# A minibinder against a DUF4387 domain-containing protein from Pseudomonadota

Target sequence: MANLRDKVFKIRSKNAGPFTVTVDIFCRNQTNLKRILGLLDGDILSRLYNVEKDNFEIFEVPDLNVMKISFPRTHIQGSRLDRDMHGAQFAELLNEMELPDNF

Starting binder sequence: MNAKEIAYEEFMNKADKYIEENGIDFDDDDDFNEALAYVFDEAFYDLFYGDDSFFAELIENLSDKEVYKVLEEAVKEIKKKYKKLKKKR

Predicted structure:
Amino acid sequence: MANLRDKVFKIRSKNAGPFTVTVDIFCRNQTNLKRILGLLDGDILSRLYNVEKDNFEIFEVPDLNVMKISFPRTHIQGSRLDRDMHGAQFAELLNEMELPDNF
Amino acid sequence: MNAKEIAYEEFMNKADKYIEENGIDFDDDDDFNEALAYVFDEAFYDLFYGDDSFFAELIENLSDKEVYKVLEEAVKEIKKKYKKLKKKR
């Protein structure tokens, strides 16, 4: 059984201003990128992050082999809770996601 | 200079600065791509939410998608630039 972290180069997340999180999934090549784009649909992302499906923006930057996912965060950047949980933890949820055996 | 040219140049300048200041090893494609993805987000954020009201005024007529397209083109140009620098080193 494999986790998503084992099938991509790296997953990073960061705050994009006070109200938005951006998660980057760095794939190893274009084939890998296409497979990840097919795997992570709005239903999966909605359940993972507890964000309404229609609030996700998904982009790819092919020359970087990256899938970029943007969504609203539930805590305003700079709050006490936000300082203790800076944006990097959103990537860890994806890193730990279990994949089908044949992925 | 039009809004698309401003977005393009914002990325190009930020990328050069970031690579130099952080000693990015552009021979390592994975680390280089990670650095450029970071610069992509920073350029996008500064164009729409930065303190430079001159750029904000010029950019206000572009959609997020149009800005992303310009930044994608700038990424291609940065990769060409640093590929040539690899050959000279």
């Amino acid at each position: 059984m494999a986790n998503l972290r084992d099938k991509v180069f790296k997953i990073r997340s960061k705050n994009a201003g006070p109200f938005t999180v951006t998660v980057d999934i760095f794939c190893r090549n274009q084939t890998n990128l296409k497979r990840i784009l097919g795997l992570l649909d709005g239903d999966i992302l909605s359940r993972l992050y507890n964000v309404e499906k229609d609030n996700f923006e998904i982009f790819e930057v092919p020359d970087l082999n990256v899938m970029k996912i943007s969504f609203p965060r539930t805590h305003i950047q700079g709050s006490r809770l936000d300082r203790d949980m800076h944006g990097a933890q959103f990537a860890e949820l994806l890193n730990e996601m279990e994949l089908p055996d044949n992925f | 200079m039009n809004a698309k040219e401003i977005a393009y140049e914002e990325f190009m300048n930020k990328a050069d600065k970031y690579i130099e200041e952080n000693g990015i090893d552009f021979d390592d494609d994975d680390d280089f791509n990670e650095a450029l993805a970071y610069v992509f987000d920073e350029a996008f954020y500064d164009l729409f939410y930065g303190d430079d009201s001159f750029f904000a005024e010029l950019i206000e007529n572009l959609s997020d998608k149009e800005v992303y397209k310009v930044l994608e083109e700038a990424v291609k140009e940065i990769k060409k630039k640093y590929k040539k620098l690899k050959k000279k080193r």

All structures and binding outcomes here are computational predictions, with no affinity measurements behind them.

## Helix 2 and the adjoining helix 4

The starting binder was the first template, the running best against which mutants were compared. Mutant 1, Asp30Phe/Asn33Met/Tyr45Phe, replaced binder residues that touched target Phe9, hydrogen-bonded to the target Leu64 backbone, and rested on target Ala16 and Gly17, respectively. It was expected to be a much weaker binder. No reliable complex emerged, possibly because methionine cannot reproduce the asparagine's hydrogen bond.

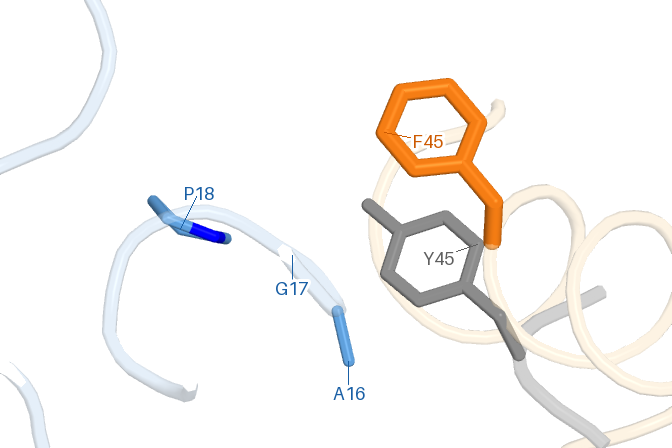
Tyr45Phe, overlaid on the template's pose, near target Ala16, Gly17 and Pro18, with the old side chain gray, the new one orange and target residues blue. Throughout, dashed lines are the polar contacts of just the one model drawn; some don't hold up in repeat predictions, and the text doesn't count them.

In mutant 2, Glu42Val/Glu72Leu/Lys79Arg, binder Glu42 had formed a salt bridge with target Lys14, Glu72 had grazed target Glu60 and Val61, and Lys79 had hydrogen-bonded to the target Asp63 backbone. The set was predicted to be severely damaging. Its placement was uncertain, and lost acidic charge was only one possible cause.

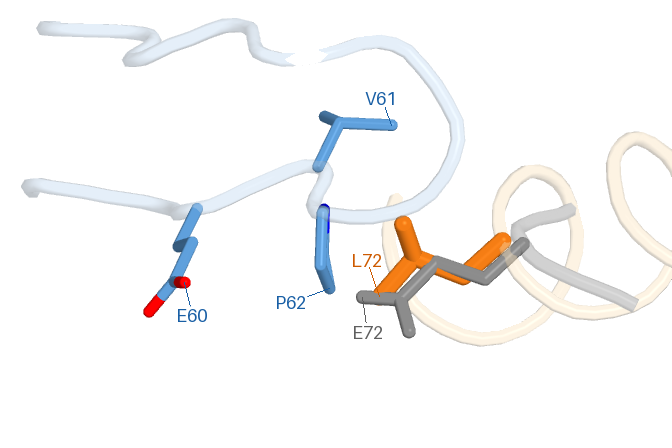
Glu72Leu beside target Glu60, Val61 and Pro62.

Mutant 3, Phe40His/Glu42Ser/Lys79Glu, changed two of the same positions, along with a binder ring lying against target Val61 and Lys68. The computed effect was strongly unfavorable. The binding mode was unresolved; histidine may have been too polar beside the valine.

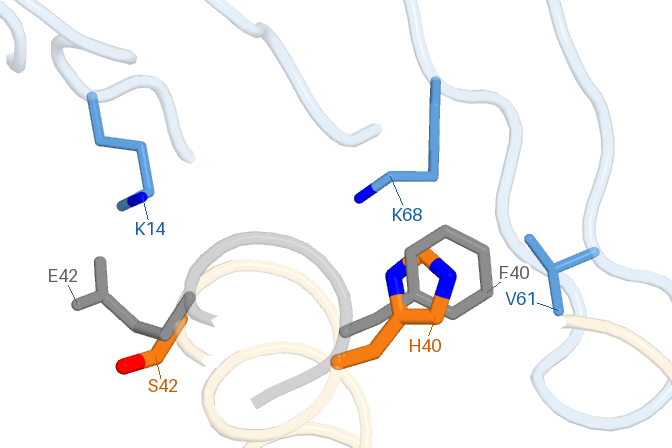
Phe40His/Glu42Ser, overlaid on the template's pose, near target Lys14, Val61 and Lys68.

Asp30Leu/Phe32Met/Phe40Lys, mutant 4, altered the contacts with target Phe9, Val61 and Lys68, while binder Phe32 had no steady partner. Far weaker binding was expected. The model gave no dependable arrangement, perhaps because the new lysine brought positive charge toward target Lys68.

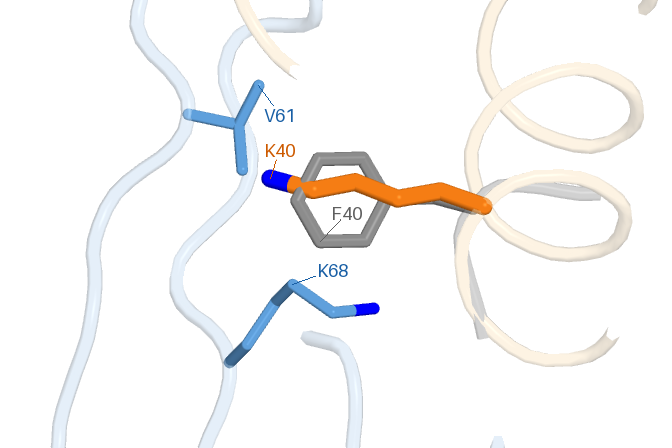
Phe40Lys, overlaid on the template's pose, near target Val61 and Lys68.

Mutant 5 was Asn33Tyr/Leu36Lys/Tyr38Glu. Binder Asn33 and Leu36 had both touched target Leu64, and Tyr38 had leaned on target Lys14. These replacements were predicted to be highly damaging. Docking was indeterminate, and added bulk and charge around the target leucine were plausible causes.

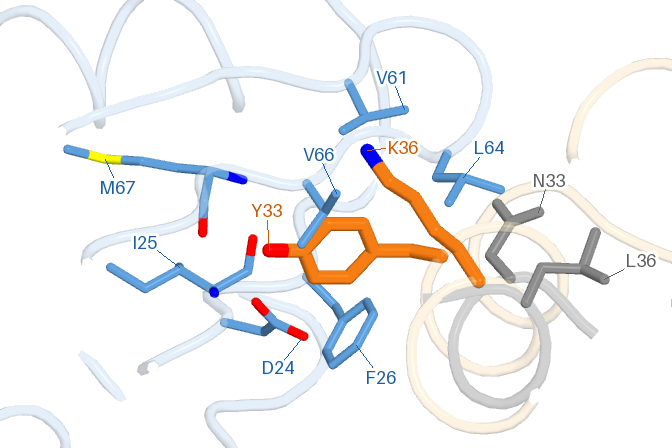
Asn33Tyr/Leu36Lys, overlaid on the template's pose, near target Phe26, Val61 and Leu64.

Mutant 6, Asn33Ser/Asp41Glu/Glu42Leu, revisited positions 33 and 42 and lengthened binder Asp41, which paired with target Lys68 close to the like-charged target Asp24. It was computed to be very unfavorable. No trustworthy complex formed, conceivably because several polar interactions were disturbed at once.

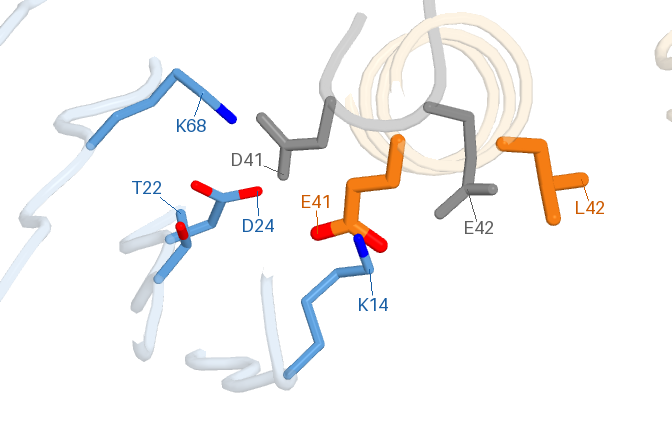
Asp41Glu/Glu42Leu, overlaid on the template's pose, near target Lys14, Asp24 and Lys68.

In mutant 7, Glu34Arg/Ala37Ile/Asp41Ala, binder Glu34 had bridged target Lys10 and Arg12, Glu34 and Ala37 had touched target Phe26, and Asp41 had paired with target Lys68. A much weaker binder was expected. The interface could not be defined, but reversing one acid and removing another probably suited these basic strands poorly.

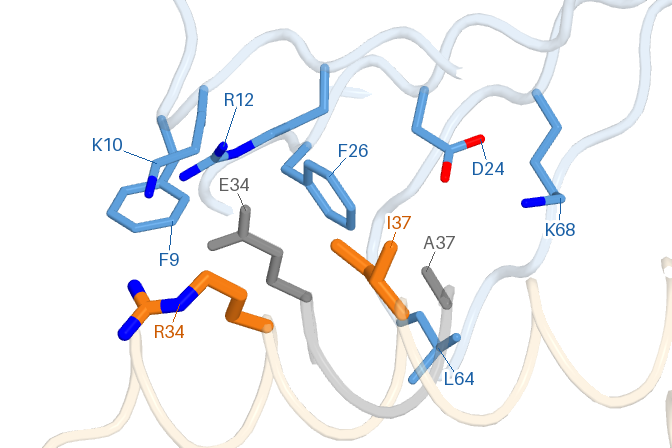
Glu34Arg/Ala37Ile, overlaid on the template's pose, near target Lys10, Arg12 and Phe26.

Mutant 8, Ala37Met/Asp64Glu, enlarged the binder alanine facing target Phe26 and an acid lying near target Glu57. The pair was predicted to be advantageous and became the template. Met37 reached target Phe26, Val61, Leu64, Val66 and Lys68, while binder Glu64 stayed near the like charge. Binder Asp30 gained a salt bridge to target Arg28, whereas Glu42 lost its bridge, Phe40 left target Val61 and Tyr45 left target Gly17. The flexible methionine probably filled spare hydrophobic space, although it was not tested alone.

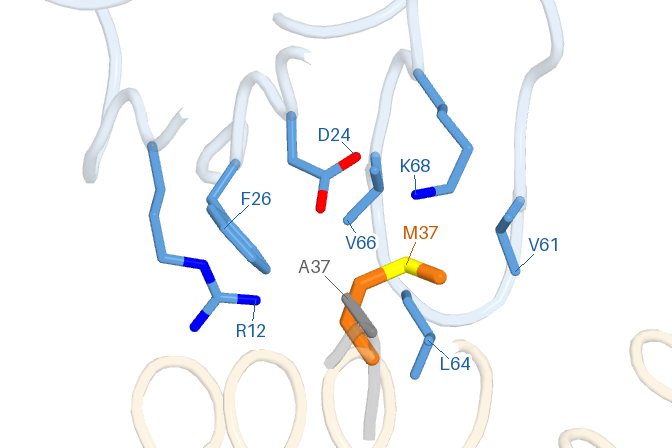
Ala37Met among target Phe26, Val61, Leu64, Val66 and Lys68.

## Contacts with the target's strands and short helix

Mutant 9 carried Leu36Asp/Asp41Glu/Tyr68Arg. Binder Leu36 had touched target Leu64, Asp41 now bridged target Lys14 and Lys68, and Tyr68 lay against target Phe59 and Lys68. The prediction was strongly unfavorable. The binder found no settled position, possibly because charges had replaced two hydrophobic contacts.

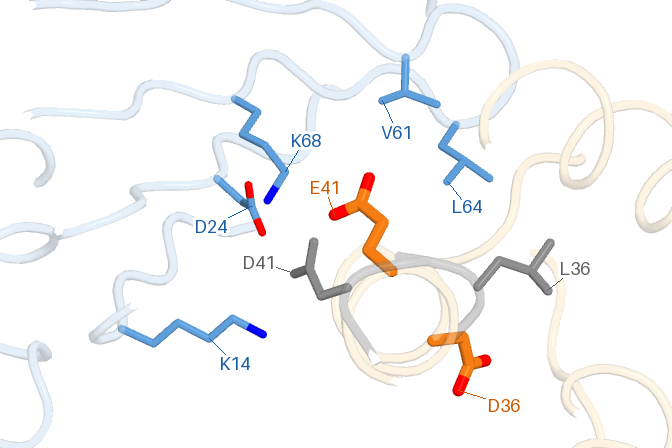
Asp41Glu/Leu36Asp, overlaid on the template's pose, near target Lys14, Leu64 and Lys68.

Mutant 10, Tyr68Glu/Glu72Asp/Lys76Arg, changed the same tyrosine, an acid skirting target Glu60 to Asp63, and a lysine touching target Asp63. It was expected to bind far more weakly. Binder Glu68 kept target Phe59 but lost target Lys68, Asp72 remained peripheral, Arg76 formed a salt bridge with target Asp63, and Phe40 regained target Val61. These gains may not have offset placing a carboxylate against the target's phenylalanine.

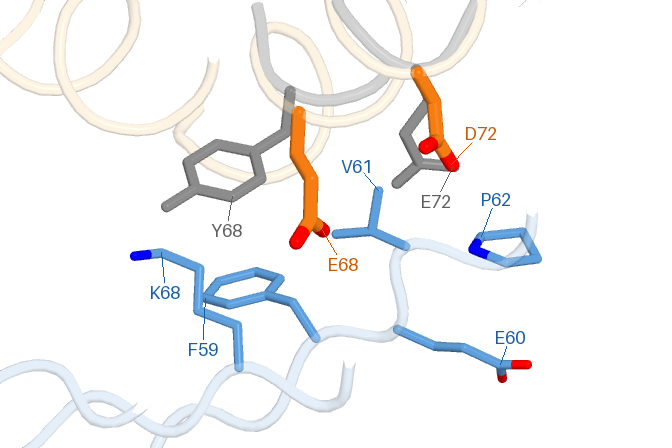
Glu72Asp/Tyr68Glu near target Phe59, Glu60, Val61 and Lys68.

Asp30Trp/Glu34Ile/Lys79Tyr, mutant 11, replaced the binder's salt-bridge partners for target Arg28, Lys10 and Arg12, and its hydrogen-bond donor to target Asp63. This was computed to be highly unfavorable. No credible complex was obtained, consistent with a need for acids opposite the basic patch.

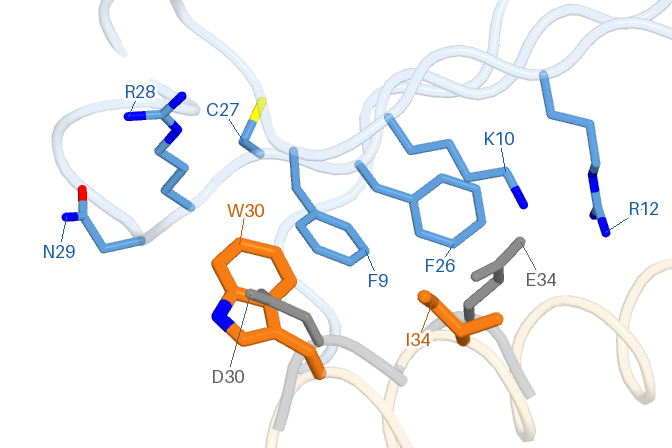
Glu34Ile/Asp30Trp near target Phe9, Lys10, Arg12 and Arg28.

In mutant 12, Asp30Glu/Tyr38Thr/Glu72Ala, binder Asp30 had contacted target Phe9 and Arg28, Tyr38 no longer had a steady partner, and Glu72 bordered target Glu60 to Asp63. The mutant was expected to be a stronger binder and was adopted as the template. Glu30 kept Phe9 but not the salt bridge, Thr38 hydrogen-bonded to target Arg12, and Ala72 brushed target Phe59 and Asp63. Binder Phe40 engaged target Val61 and Lys68, and Tyr49 reached target Gly17. The new hydrogen bond and reduced repulsion at position 72 may both have helped.

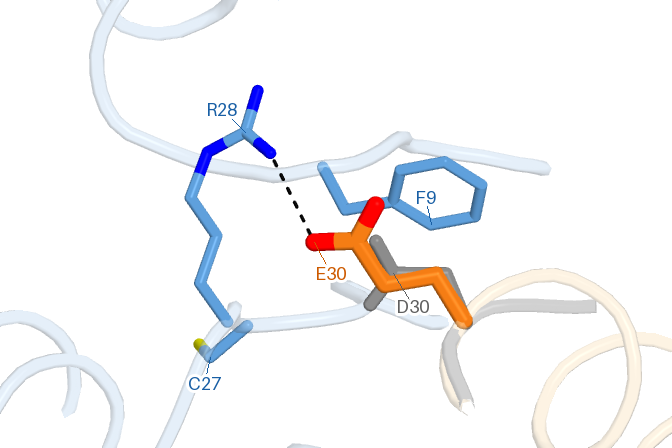
Asp30Glu near target Phe9, Cys27 and Arg28.

## The hydrophobic patch and its surroundings

Mutant 13, Ile19Val/Leu36Ala/Tyr82Phe, trimmed three binder side chains, of which only Leu36 had a steady contact, with target Leu64. The combination was predicted to be severely damaging. Ala36 still touched that leucine, so the contacts did not explain the drop; thinner hydrophobic cover or poorer internal packing was possible.

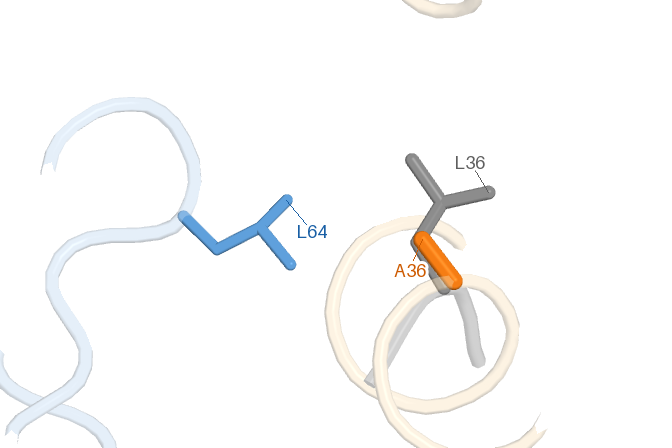
Leu36Ala beside target Leu64.

Mutant 14, Thr38Ser/Phe40His, altered the hydrogen-bond partner of target Arg12 and the ring against target Val61 and Lys68. Binding was expected to be much weaker. Binder Ser38 preserved the hydrogen bond and Val75 picked up target Val61, but His40 only grazed its partners. This pointed to the more polar ring, without isolating it.

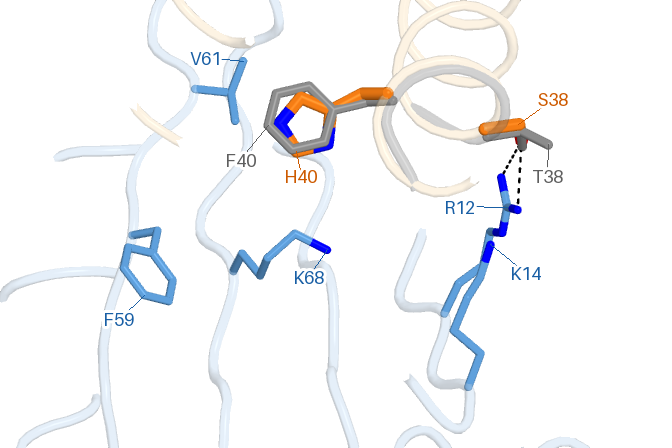
Phe40His/Thr38Ser near target Arg12, Val61 and Lys68.

Thr38Val/Val75Phe, mutant 15, removed the hydroxyl bonded to target Arg12 and enlarged a binder residue touching target Leu64. The computed result was strongly unfavorable. Its orientation was uncertain, and either the missing hydrogen bond or crowding could have been responsible.

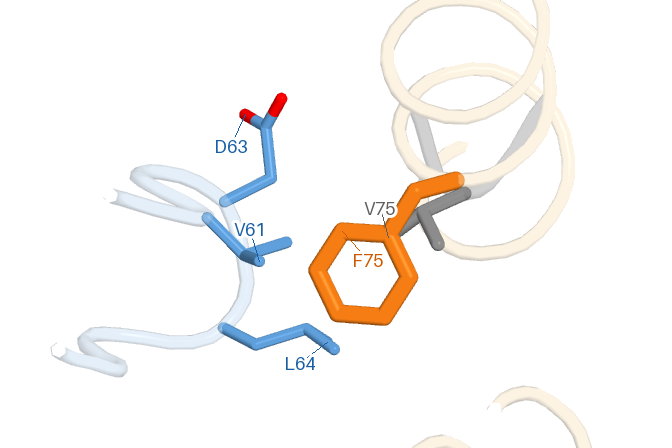
Val75Phe, overlaid on the template's pose, near target Val61, Asp63 and Leu64.

Mutant 16, Asp29Glu/Phe32Met/Tyr68Leu, changed two binder residues without steady partners and the tyrosine against target Phe59 and Lys68. It was predicted to be tolerated, with essentially no change, and the template was retained. Binder Leu68 kept only Phe59, which binder Lys69 also reached. Given the earlier arginine and glutamate mutants, position 68 seemed to need hydrophobicity rather than a ring.

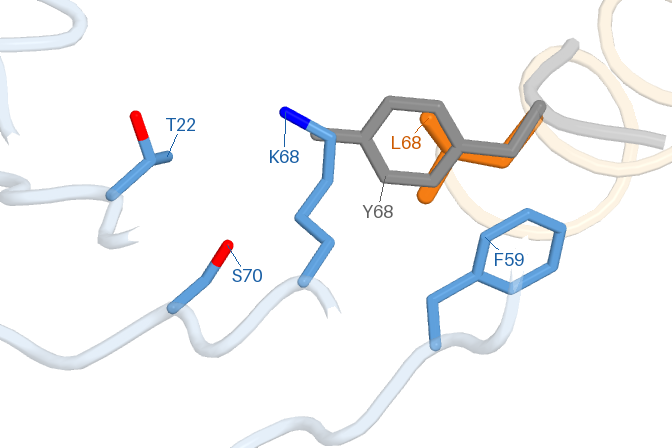
Tyr68Leu near target Phe59 and Lys68.

In mutant 17, Ala7Leu/Val39Ala/Val75Ala, only binder Val75 had steadily contacted the target, at Leu64. The set was computed to be favorable and was carried forward. Ala75 kept that contact, while Leu7 and Ala39 made no steady ones. Binder Phe40 shifted from target Val61 and Lys68 to Leu64, Leu71 replaced Met37 against target Val61, and binder Glu64 reached target Phe59. Smaller side chains may have let the helices settle differently, although no single replacement could be credited.

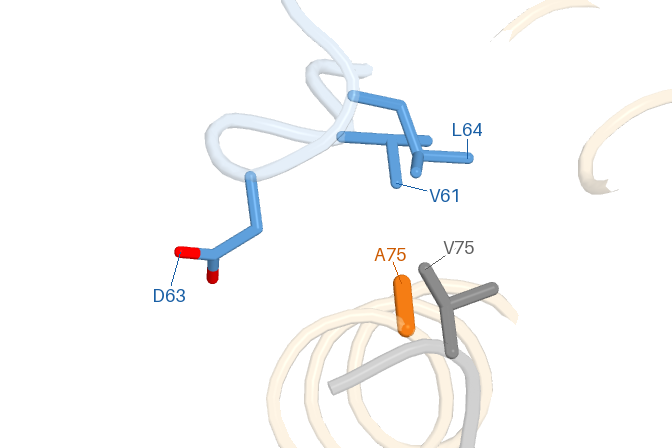
Val75Ala near target Val61, Asp63 and Leu64.

## The interface as a whole

Mutant 17 was the best design overall, carrying Ala7Leu/Asp30Glu/Ala37Met/Tyr38Thr/Val39Ala/Asp64Glu/Glu72Ala/Val75Ala. It was expected to be a far stronger binder than the starting design, and its interface was modelled with confidence.

Final binder sequence: MNAKEILYEEFMNKADKYIEENGIDFDDDEDFNEALMTAFDEAFYDLFYGDDSFFAELIENLSEKEVYKVLAEAAKEIKKKYKKLKKKR

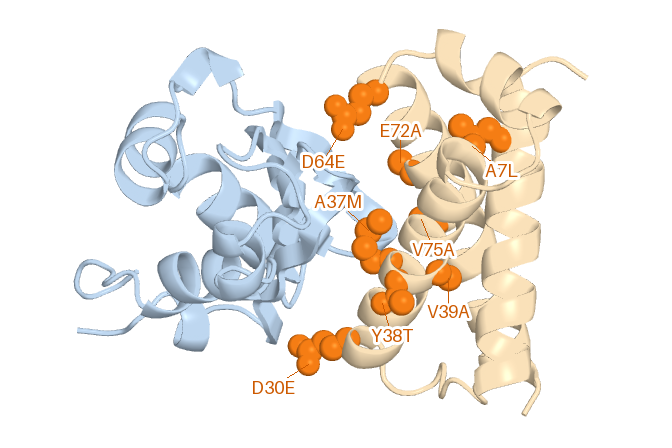
The final complex, with the target pale blue, the binder pale orange and side chains that differ from the start as orange spheres.

The predictions favored a hydrophobic center over target Phe26, Val61 and Leu64, supplied by binder Leu36, Met37, Phe40 and Leu71, with a small residue at 75 and a nonpolar or aromatic one at 68 against target Phe59. Opposite the target's basic residues they favored acids: binder Glu30 for Arg28 (a salt bridge present in the final model), Glu34 for Lys10 and Arg12, and Asp41 for Lys14 and Lys68. Binder Asn33 and Thr38 provided hydrogen bonds to the target Leu64 backbone and Arg12, respectively.

Because replacements always came in groups, the cautions applied to combinations. The predictions disfavored mutants with charged or polar residues at binder positions 36 and 40, a trimmed Leu36, charge at 68, bulk at 75, loss of the acids at 30 and 34, or replacement of Asn33 or Asp41.